# Swapping side chains on a minibinder for tRNA-specific adenosine deaminase

The target is a bacterial tRNA-specific adenosine deaminase: MEKPDHQHFMKEAIKQAVTALEKGEVPVGAVVVWKNKIVARAYNQMEMLRDPTAHAEMIALTQASETLAGMEEAKAEIPVKRNNQTPDHRGSLEGATLYVTLEPCPMCAGALVMTKCENLVYGARDPKAGACHSLYHITDDERLNHRVKVTGGVMAEDAKFLLGEFFKSLRKDRR

The starting binder has 74 residues: MNFYDVYKAVKKYKDDEDRINGVREVIKDDSPEDIENQIKFVERVNEFMGSDDYDIIIRILKELLEEKRKEEAQ

Modelled complex:
């Protein structure tokens, strides 16, 4: 198995976090990678959508499932395909890696398990809500029917920088 | 200062003088230290983005910082 370039894909997630920042959102960004290709890009949209569950991870995982399902529909016109590198076209994210700038919360960690995402790579830890290391180990809890391979700390200082400056700016703007 | 408000002011206009005036209004209550910190923040962000928009923001903030320093010196 080739080693993925975690820094390359985390940089893409960081660019999504900056896009969130440009829109006044908490700067969390995510990309989903499958077979070394980005199949989803998303950023936090909680304020824009008025939806507290509109986390970058949730949007990215939903987009990735739709994209991979669409690829399978297109392949229905093609006779033969390689066997074990074809994902489950009904929303399964087997073989996919989620890159996200902040450690997933319990909701998003559960979504990673439910979609059978193979790998999680996150940037900064979330000591208040992180469910992949900090508070809980939902993504690799052996009692669940799927275990996600977890790598943390990739470009963590850059991810922390964006978050820290955003929240510092909010404190000055509160009136 | 909120980065979003500065970014939005720059994106709202095409003319440089309008952009400067927009940003001036956003930062009118900010101290020189606040503006200095925002410049450093945008410079760090631009290392990832490499965008002409961020170059414009940095230039405008530096110009306005100089204005505020001159006002304090008088």
């Amino acid at each position: 198995m080739e080693k993925p370039d975690h820094q390359h894909f985390m940089k893409e997630a960081i660019k999504q976090a900056v896009t969130a920042l440009e829109k006044g959102e908490v700067p969390v960004g995510a990309v989903v990678v499958w077979k070394n290709k980005i199949v989803a890009r998303a950023y936090n949209q909680m304020e824009m959508l008025r939806d507290p569950t509109a986390h970058a991870e949730m949007i990215a995982l939903t987009q990735a499932s739709e994209t991979l399902a669409g690829m399978e529909e297109a392949k229905a016109e093609i006779p033969v395909k390689r066997n074990n590198q074809t994902p489950d076209h009904r929303g399964s994210l087997e073989g996919a890696t989620l890159y996200v700038t902040l450690e997933p919360c319990p909701m998003c960690a559960g979504a990673l398990v439910m979609t059978k995402c193979e790998n999680l790579v996150y940037g900064a830890r979330d000591p208040k809500a992180g469910a992949c290391h900090s508070l809980y180990h939902i993504t690799d809890d052996e009692r669940l029917n799927h275990r996600v391979k977890v790598t943390g700390g990739v470009m963590a200082e850059d991810a922390k920088f964006l978050l820290g400056e955003f929240f510092k700016s909010l404190r000055k703007d509160r009136r | 200062m909120n980065f979003y408000d500065v970014y939005k002011a720059v994106k709202k206009y095409k003319d440089d003088e309008d952009r400067i005036n927009g940003v001036r209004e956003v930062i009118k209550d900010d101290s020189p230290e606040d503006i200095e910190n925002q410049i450093k923040f945008v410079e760090r962000v631009n290392e990832f983005m490499g965008s002409d928009d961020y170059d414009i923001i940095i230039r405008i903030l530096k110009e306005l910082l100089e204005e505020k320093r001159k006002e304090e010196a008088q």

The site lies mainly along two helical stretches of the target. One carries Ile14, Val18, Leu21 and Glu22, and the other Asp158, Phe161, Glu165 and Lys172. The binder meets them with its first, third and fourth helices.

All structures and outcomes here are computed, and none has been checked by experiment. Each design is made from, and compared with, the best so far, which we call the reference.

## F3V and M49F

The binder's Phe3 rests on the target's Leu21 and Glu22, and its Met49 on Lys15 and Val18. With F3V and M49F, does the binder hold on any differently?

Yes, it is predicted to lose much of its hold, and no reliable bound structure emerges. Valine may be too short, or the new ring too rigid, but the pairing hides which matters.

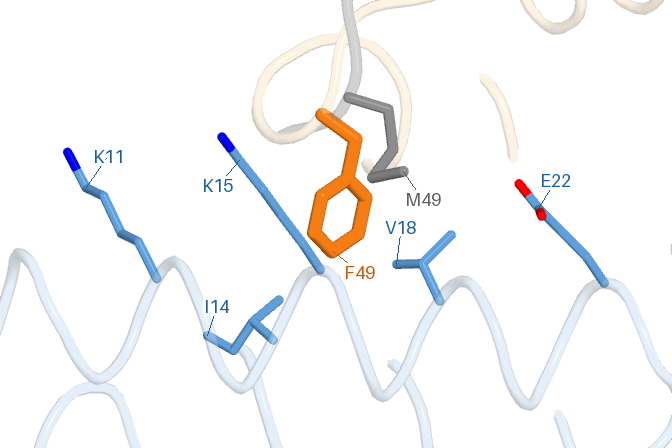
M49F, overlaid on the earlier pose near Lys15 and Val18, with the old side chain gray, the new one orange and target residues blue. Dashes in these pictures mark polar contacts in a single prediction; the text counts only contacts that most of the models share.

## Y54M

Tyr54, in the binder's fourth helix, lies against the target's Glu22 and hydrogen-bonds to it. Does Y54M make the binder less sticky?

Yes, far less in the prediction, which cannot place it with confidence. Methionine has neither ring nor hydroxyl, so it probably cannot hold that glutamate as tyrosine does.

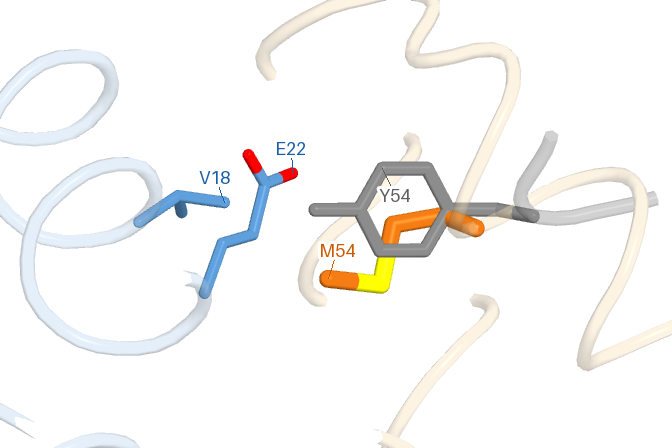
Y54M beside the target's Val18 and Glu22.

## Y4F

Tyr4, in the binder's first helix, covers the target's Glu22, Lys23 and Gly24. How does Y4F change affinity?

Predicted affinity stays about level. Phenylalanine touches the same residues, suggesting that this hydroxyl adds little. The starting binder remains the reference.

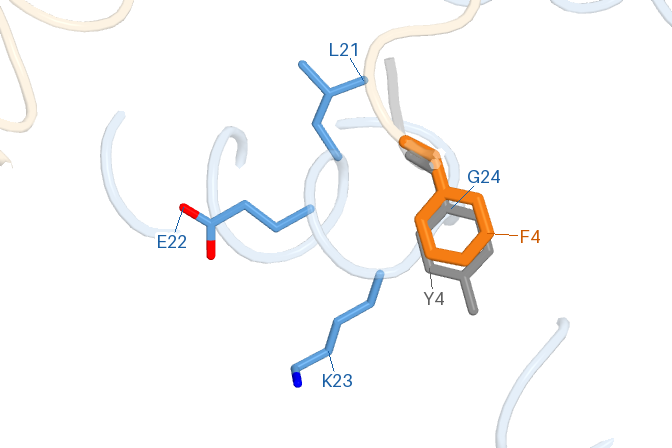
Y4F with the target's Glu22, Lys23 and Gly24.

## F48S and M49H

The binder's Phe48 nestles among the target's Lys11, Ile14, Met155 and Asp158, while Met49 meets Lys15 and Val18. Do F48S and M49H alter its grip?

Yes, the modelled grip is far weaker, with no trustworthy pose. Two greasy neighbors turn polar together, which likely leaves the target's hydrophobic surface poorly covered.

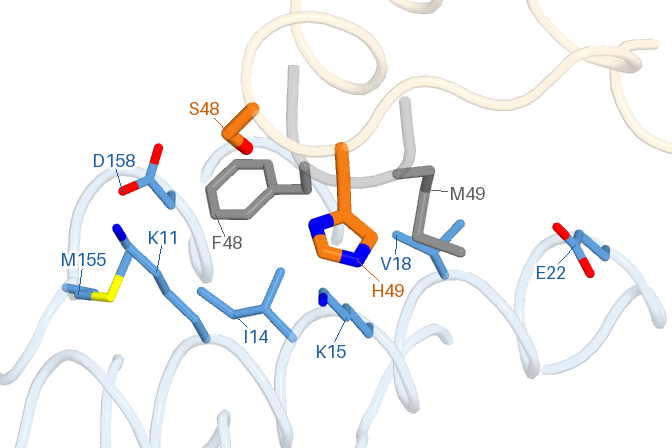
F48S and M49H, overlaid on the earlier pose near the target's Ile14, Val18 and Met155.

## F3Y

F3Y adds a hydroxyl to the binder ring that contacts the target's Leu21 and Glu22. Is the result less sticky?

Yes, it is predicted to be much less so. Tyr3 keeps Leu21 but loses Glu22. Perhaps the hydroxyl does not fit and displaces the ring.

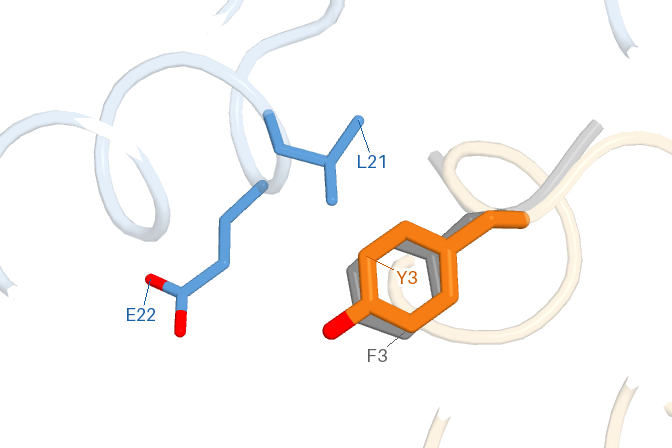
F3Y next to the target's Leu21 and Glu22.

## D34V and F41H

In the binder's third helix, Asp34 forms a salt bridge with the target's Lys172, and Phe41 spans Leu21, Phe161, Leu162 and Glu165. What do D34V and F41H do to affinity?

Computed affinity falls sharply. Val34 finds no lasting partner, and His41 retains only Phe161. Other contacts shift too, and the binder's Met1 loses its backbone hydrogen bond to the target's Ser169. The missing charge pair and a polar ring on a greasy patch could both contribute.

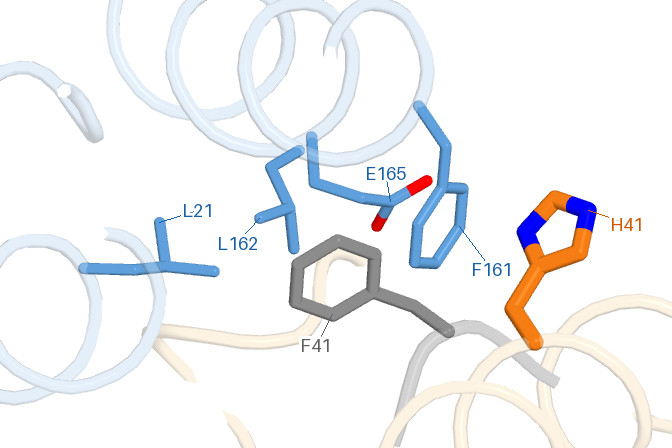
F41H among the target's Leu21, Phe161, Leu162 and Glu165.

## Y4F and Y7E

The binder's Tyr4 covers the target's Glu22 through Gly24, and its Tyr7 touches and hydrogen-bonds to Glu22. With Y4F and Y7E, does it hold on differently?

Yes, its predicted hold is far poorer. Phe4 shifts from the target's Lys23 toward Leu21, while Glu7 puts a negative charge beside Glu22. Since Y4F alone changes little, Y7E is the likely cause, trading a hydrogen bond for repulsion.

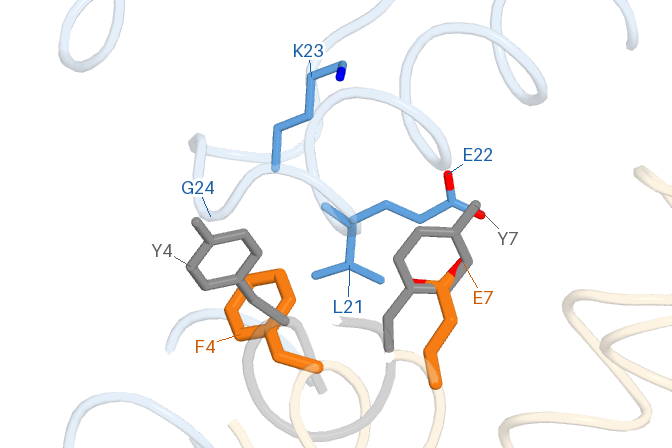
Y4F and Y7E around the target's Leu21, Glu22, Lys23 and Gly24.

## Y4H and D34E

Y4H replaces the binder ring over the target's Glu22 through Gly24, and D34E lengthens the acid paired with Lys172. Does the binder become less sticky?

No, it is predicted to become stickier. His4 hydrogen-bonds to the backbone of the target's Glu22 and Gly24, and Glu34 keeps the salt bridge. Histidine's ring nitrogens plausibly suit that exposed backbone, though neither swap is tested alone. Both carry forward into the new reference.

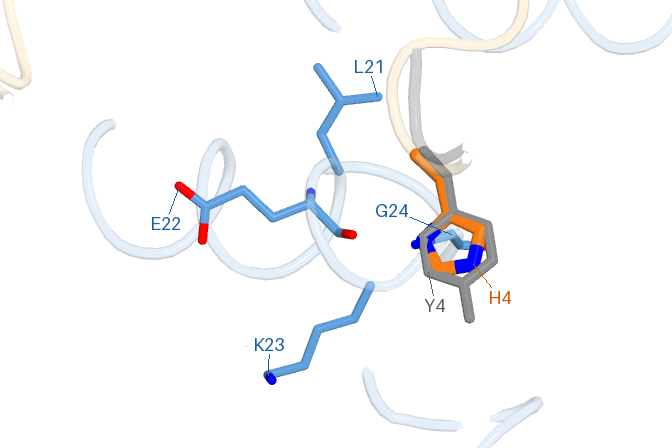
Y4H beside the target's Glu22, Lys23 and Gly24.

## F41V and F48L

The binder's Phe41 lies on the target's Leu21, Phe161, Leu162 and Glu165, and Phe48 on Lys11, Ile14, Met155 and Asp158. How do F41V and F48L affect affinity?

It is expected to stay about the same. Val41 keeps Phe161 and Glu165, and Leu48 keeps Ile14 and Asp158, although the binder's Tyr54 stops resting against Glu22. Smaller hydrophobic side chains seem adequate here, unless opposing effects cancel. The reference is unchanged.

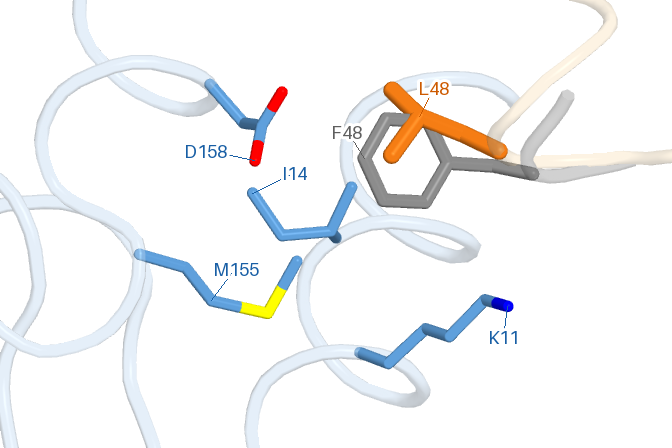
F48L near the target's Lys11, Ile14, Met155 and Asp158.

## Q38D and F41V

The binder's Gln38 has no consistent target contact, while Phe41 covers the patch around the target's Phe161. Do Q38D and F41V change its hold?

Yes, it holds on better in the prediction. Asp38 also lacks a partner, Val41 touches Phe161 and Glu165, and the binder's Val45 now reaches Phe161. Removing the ring may let the helix settle differently, but the contacts do not show which swap earns the gain. Both join the reference.

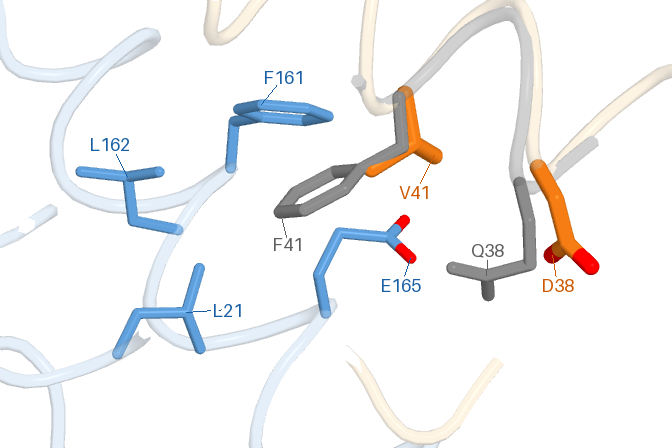
F41V and Q38D with the target's Leu21, Phe161, Leu162 and Glu165.

## H4R and Y54F

The binder's His4 hydrogen-bonds to the backbone of the target's Glu22, and Tyr54 also bonds to that residue. Do H4R and Y54F make it less sticky?

Yes, modelled stickiness drops steeply, and the binder's placement becomes uncertain. As with Y54M, the hydroxyl at 54 is gone, a plausible cause, though arginine may also fit poorly at 4.

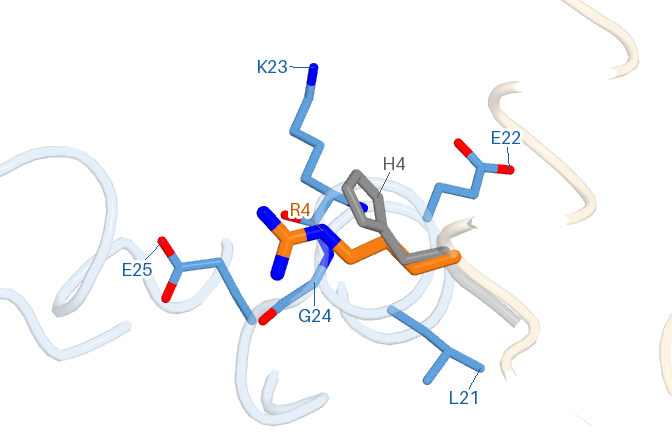
H4R, overlaid on the earlier pose along the target's Leu21 through Glu25.

## M49R

The binder's Met49 lies across the target's Lys15 and Val18. How does M49R change affinity?

It leaves predicted affinity roughly unchanged. Arg49 still touches Val18, hydrogen-bonds to Thr19 and the Lys15 backbone, and forms a salt bridge with Glu22. Meanwhile, the binder's Phe48 loses the target's Met155. The new bonds may only repay that loss and the cost of shedding water. The reference keeps methionine.

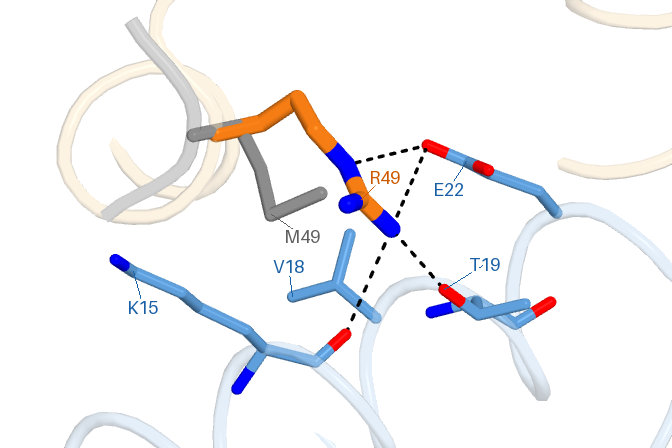
M49R with the target's Lys15, Val18, Thr19 and Glu22.

## N37R

Asn37, in the binder's third helix, just grazes the target's Lys168. With N37R, does the binder hold on any differently?

Yes, its computed hold is much weaker. Arg37 brings a positive charge close to the lysine, so repulsion is the likely explanation.

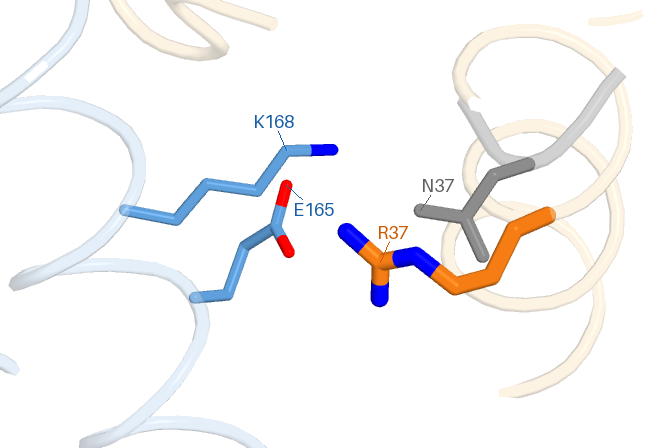
N37R near the target's Glu165 and Lys168.

## V45L

The binder's Val45 sits against the target's Val18 and Phe161. Does V45L make it less sticky?

No, it is predicted to be stickier. Leu45 keeps those contacts and adds the target's Leu21, while the binder's Tyr54 gains Val18. The longer side chain probably fills hydrophobic space, perhaps some that Phe41 once occupied. V45L enters the reference.

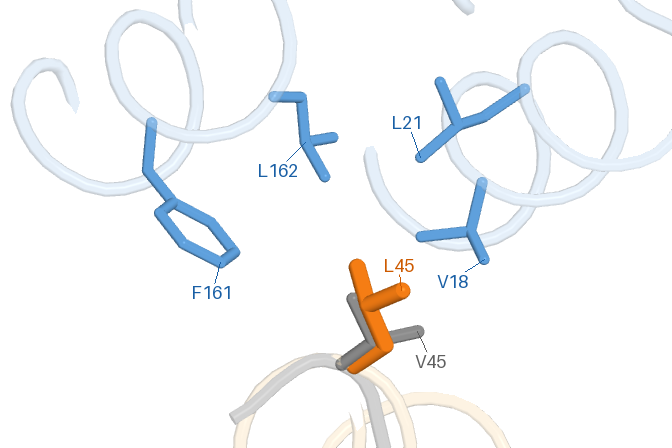
V45L among the target's Val18, Leu21, Phe161 and Leu162.

## M1F and D29A

In the binder's loops, Met1 brushes the target's Ser169 and Lys172, and Asp29 pairs with Arg175. What do M1F and D29A do to affinity?

Predicted affinity hardly moves. Phe1 only skims Glu165 and Ser169, Ala29 has no stable contact, and the binder's Glu34 loses its bridge to Lys172. These outlying charge pairs may be worth little when exposed to water. Neither swap is kept.

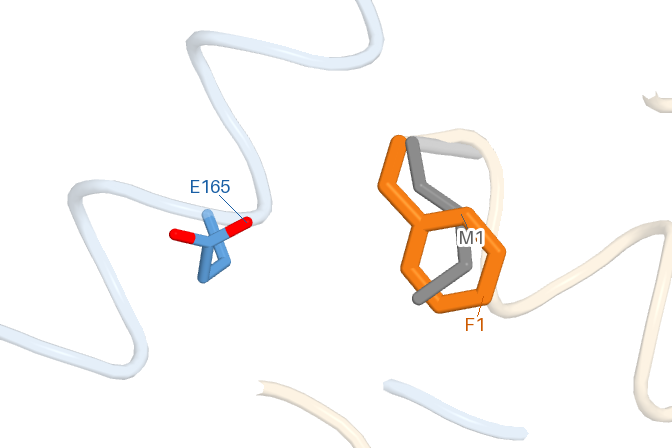
M1F near the target's Glu165.

## D18I

Asp18, in the binder's second helix, makes no sustained contact with the target. Does D18I change the binder's hold?

Not really; the prediction is much as before. Ile18 makes no lasting contact either, which probably explains it. The reference stands.

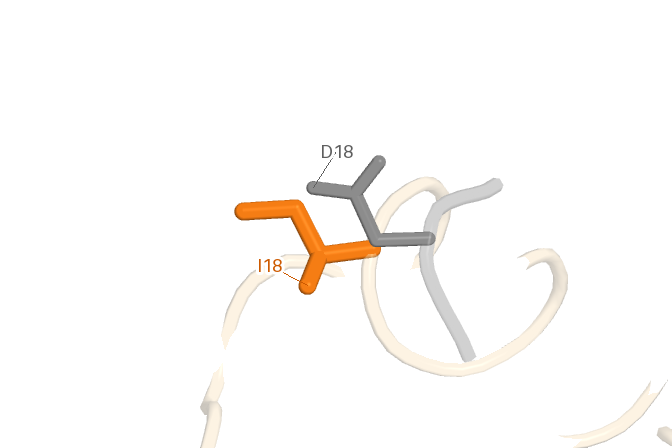
D18I, with no target residue close enough to draw.

## What this target wants from a binder

The best design carries Y4H, D34E, Q38D, F41V and V45L: MNFHDVYKAVKKYKDDEDRINGVREVIKDDSPEEIENDIKVVERLNEFMGSDDYDIIIRILKELLEEKRKEEAQ

Its interface is modelled with confidence, and it is predicted to bind far better than the starting binder.

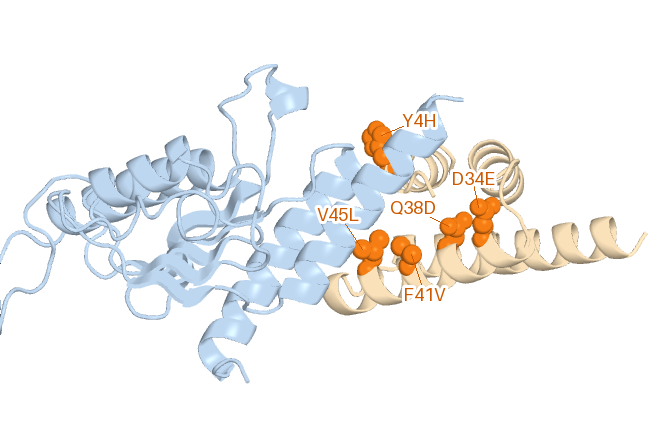
The final complex, with the target pale blue, the binder pale orange and side chains that differ from the start as orange spheres.

The predictions favor a hydrophobic face on the binder's third helix, covering the target's Ile14, Val18, Leu21 and Phe161. Fit seems to matter more than bulk: valine serves at 41, with leucine beside it at 45. Phenylalanine or leucine works at 48, and a long, flexible methionine or arginine at 49. Designs with histidine at 41, or serine and histidine at 48 and 49, fare badly.

Around the target's Glu22, they favor phenylalanine at binder position 3, tyrosine at 7 and a hydrogen-bonding tyrosine at 54. Histidine at 4, part of an improving pair, reaches the target's backbone.

At the edges, the best design keeps the binder's Arg44 opposite the target's Asp158, and acids opposite Lys172 and Arg175, though those outer bridges appear dispensable. The predictions argue against like charges face to face, whether an acid at binder position 7 beside the target's Glu22 or a base at 37 beside its Lys168.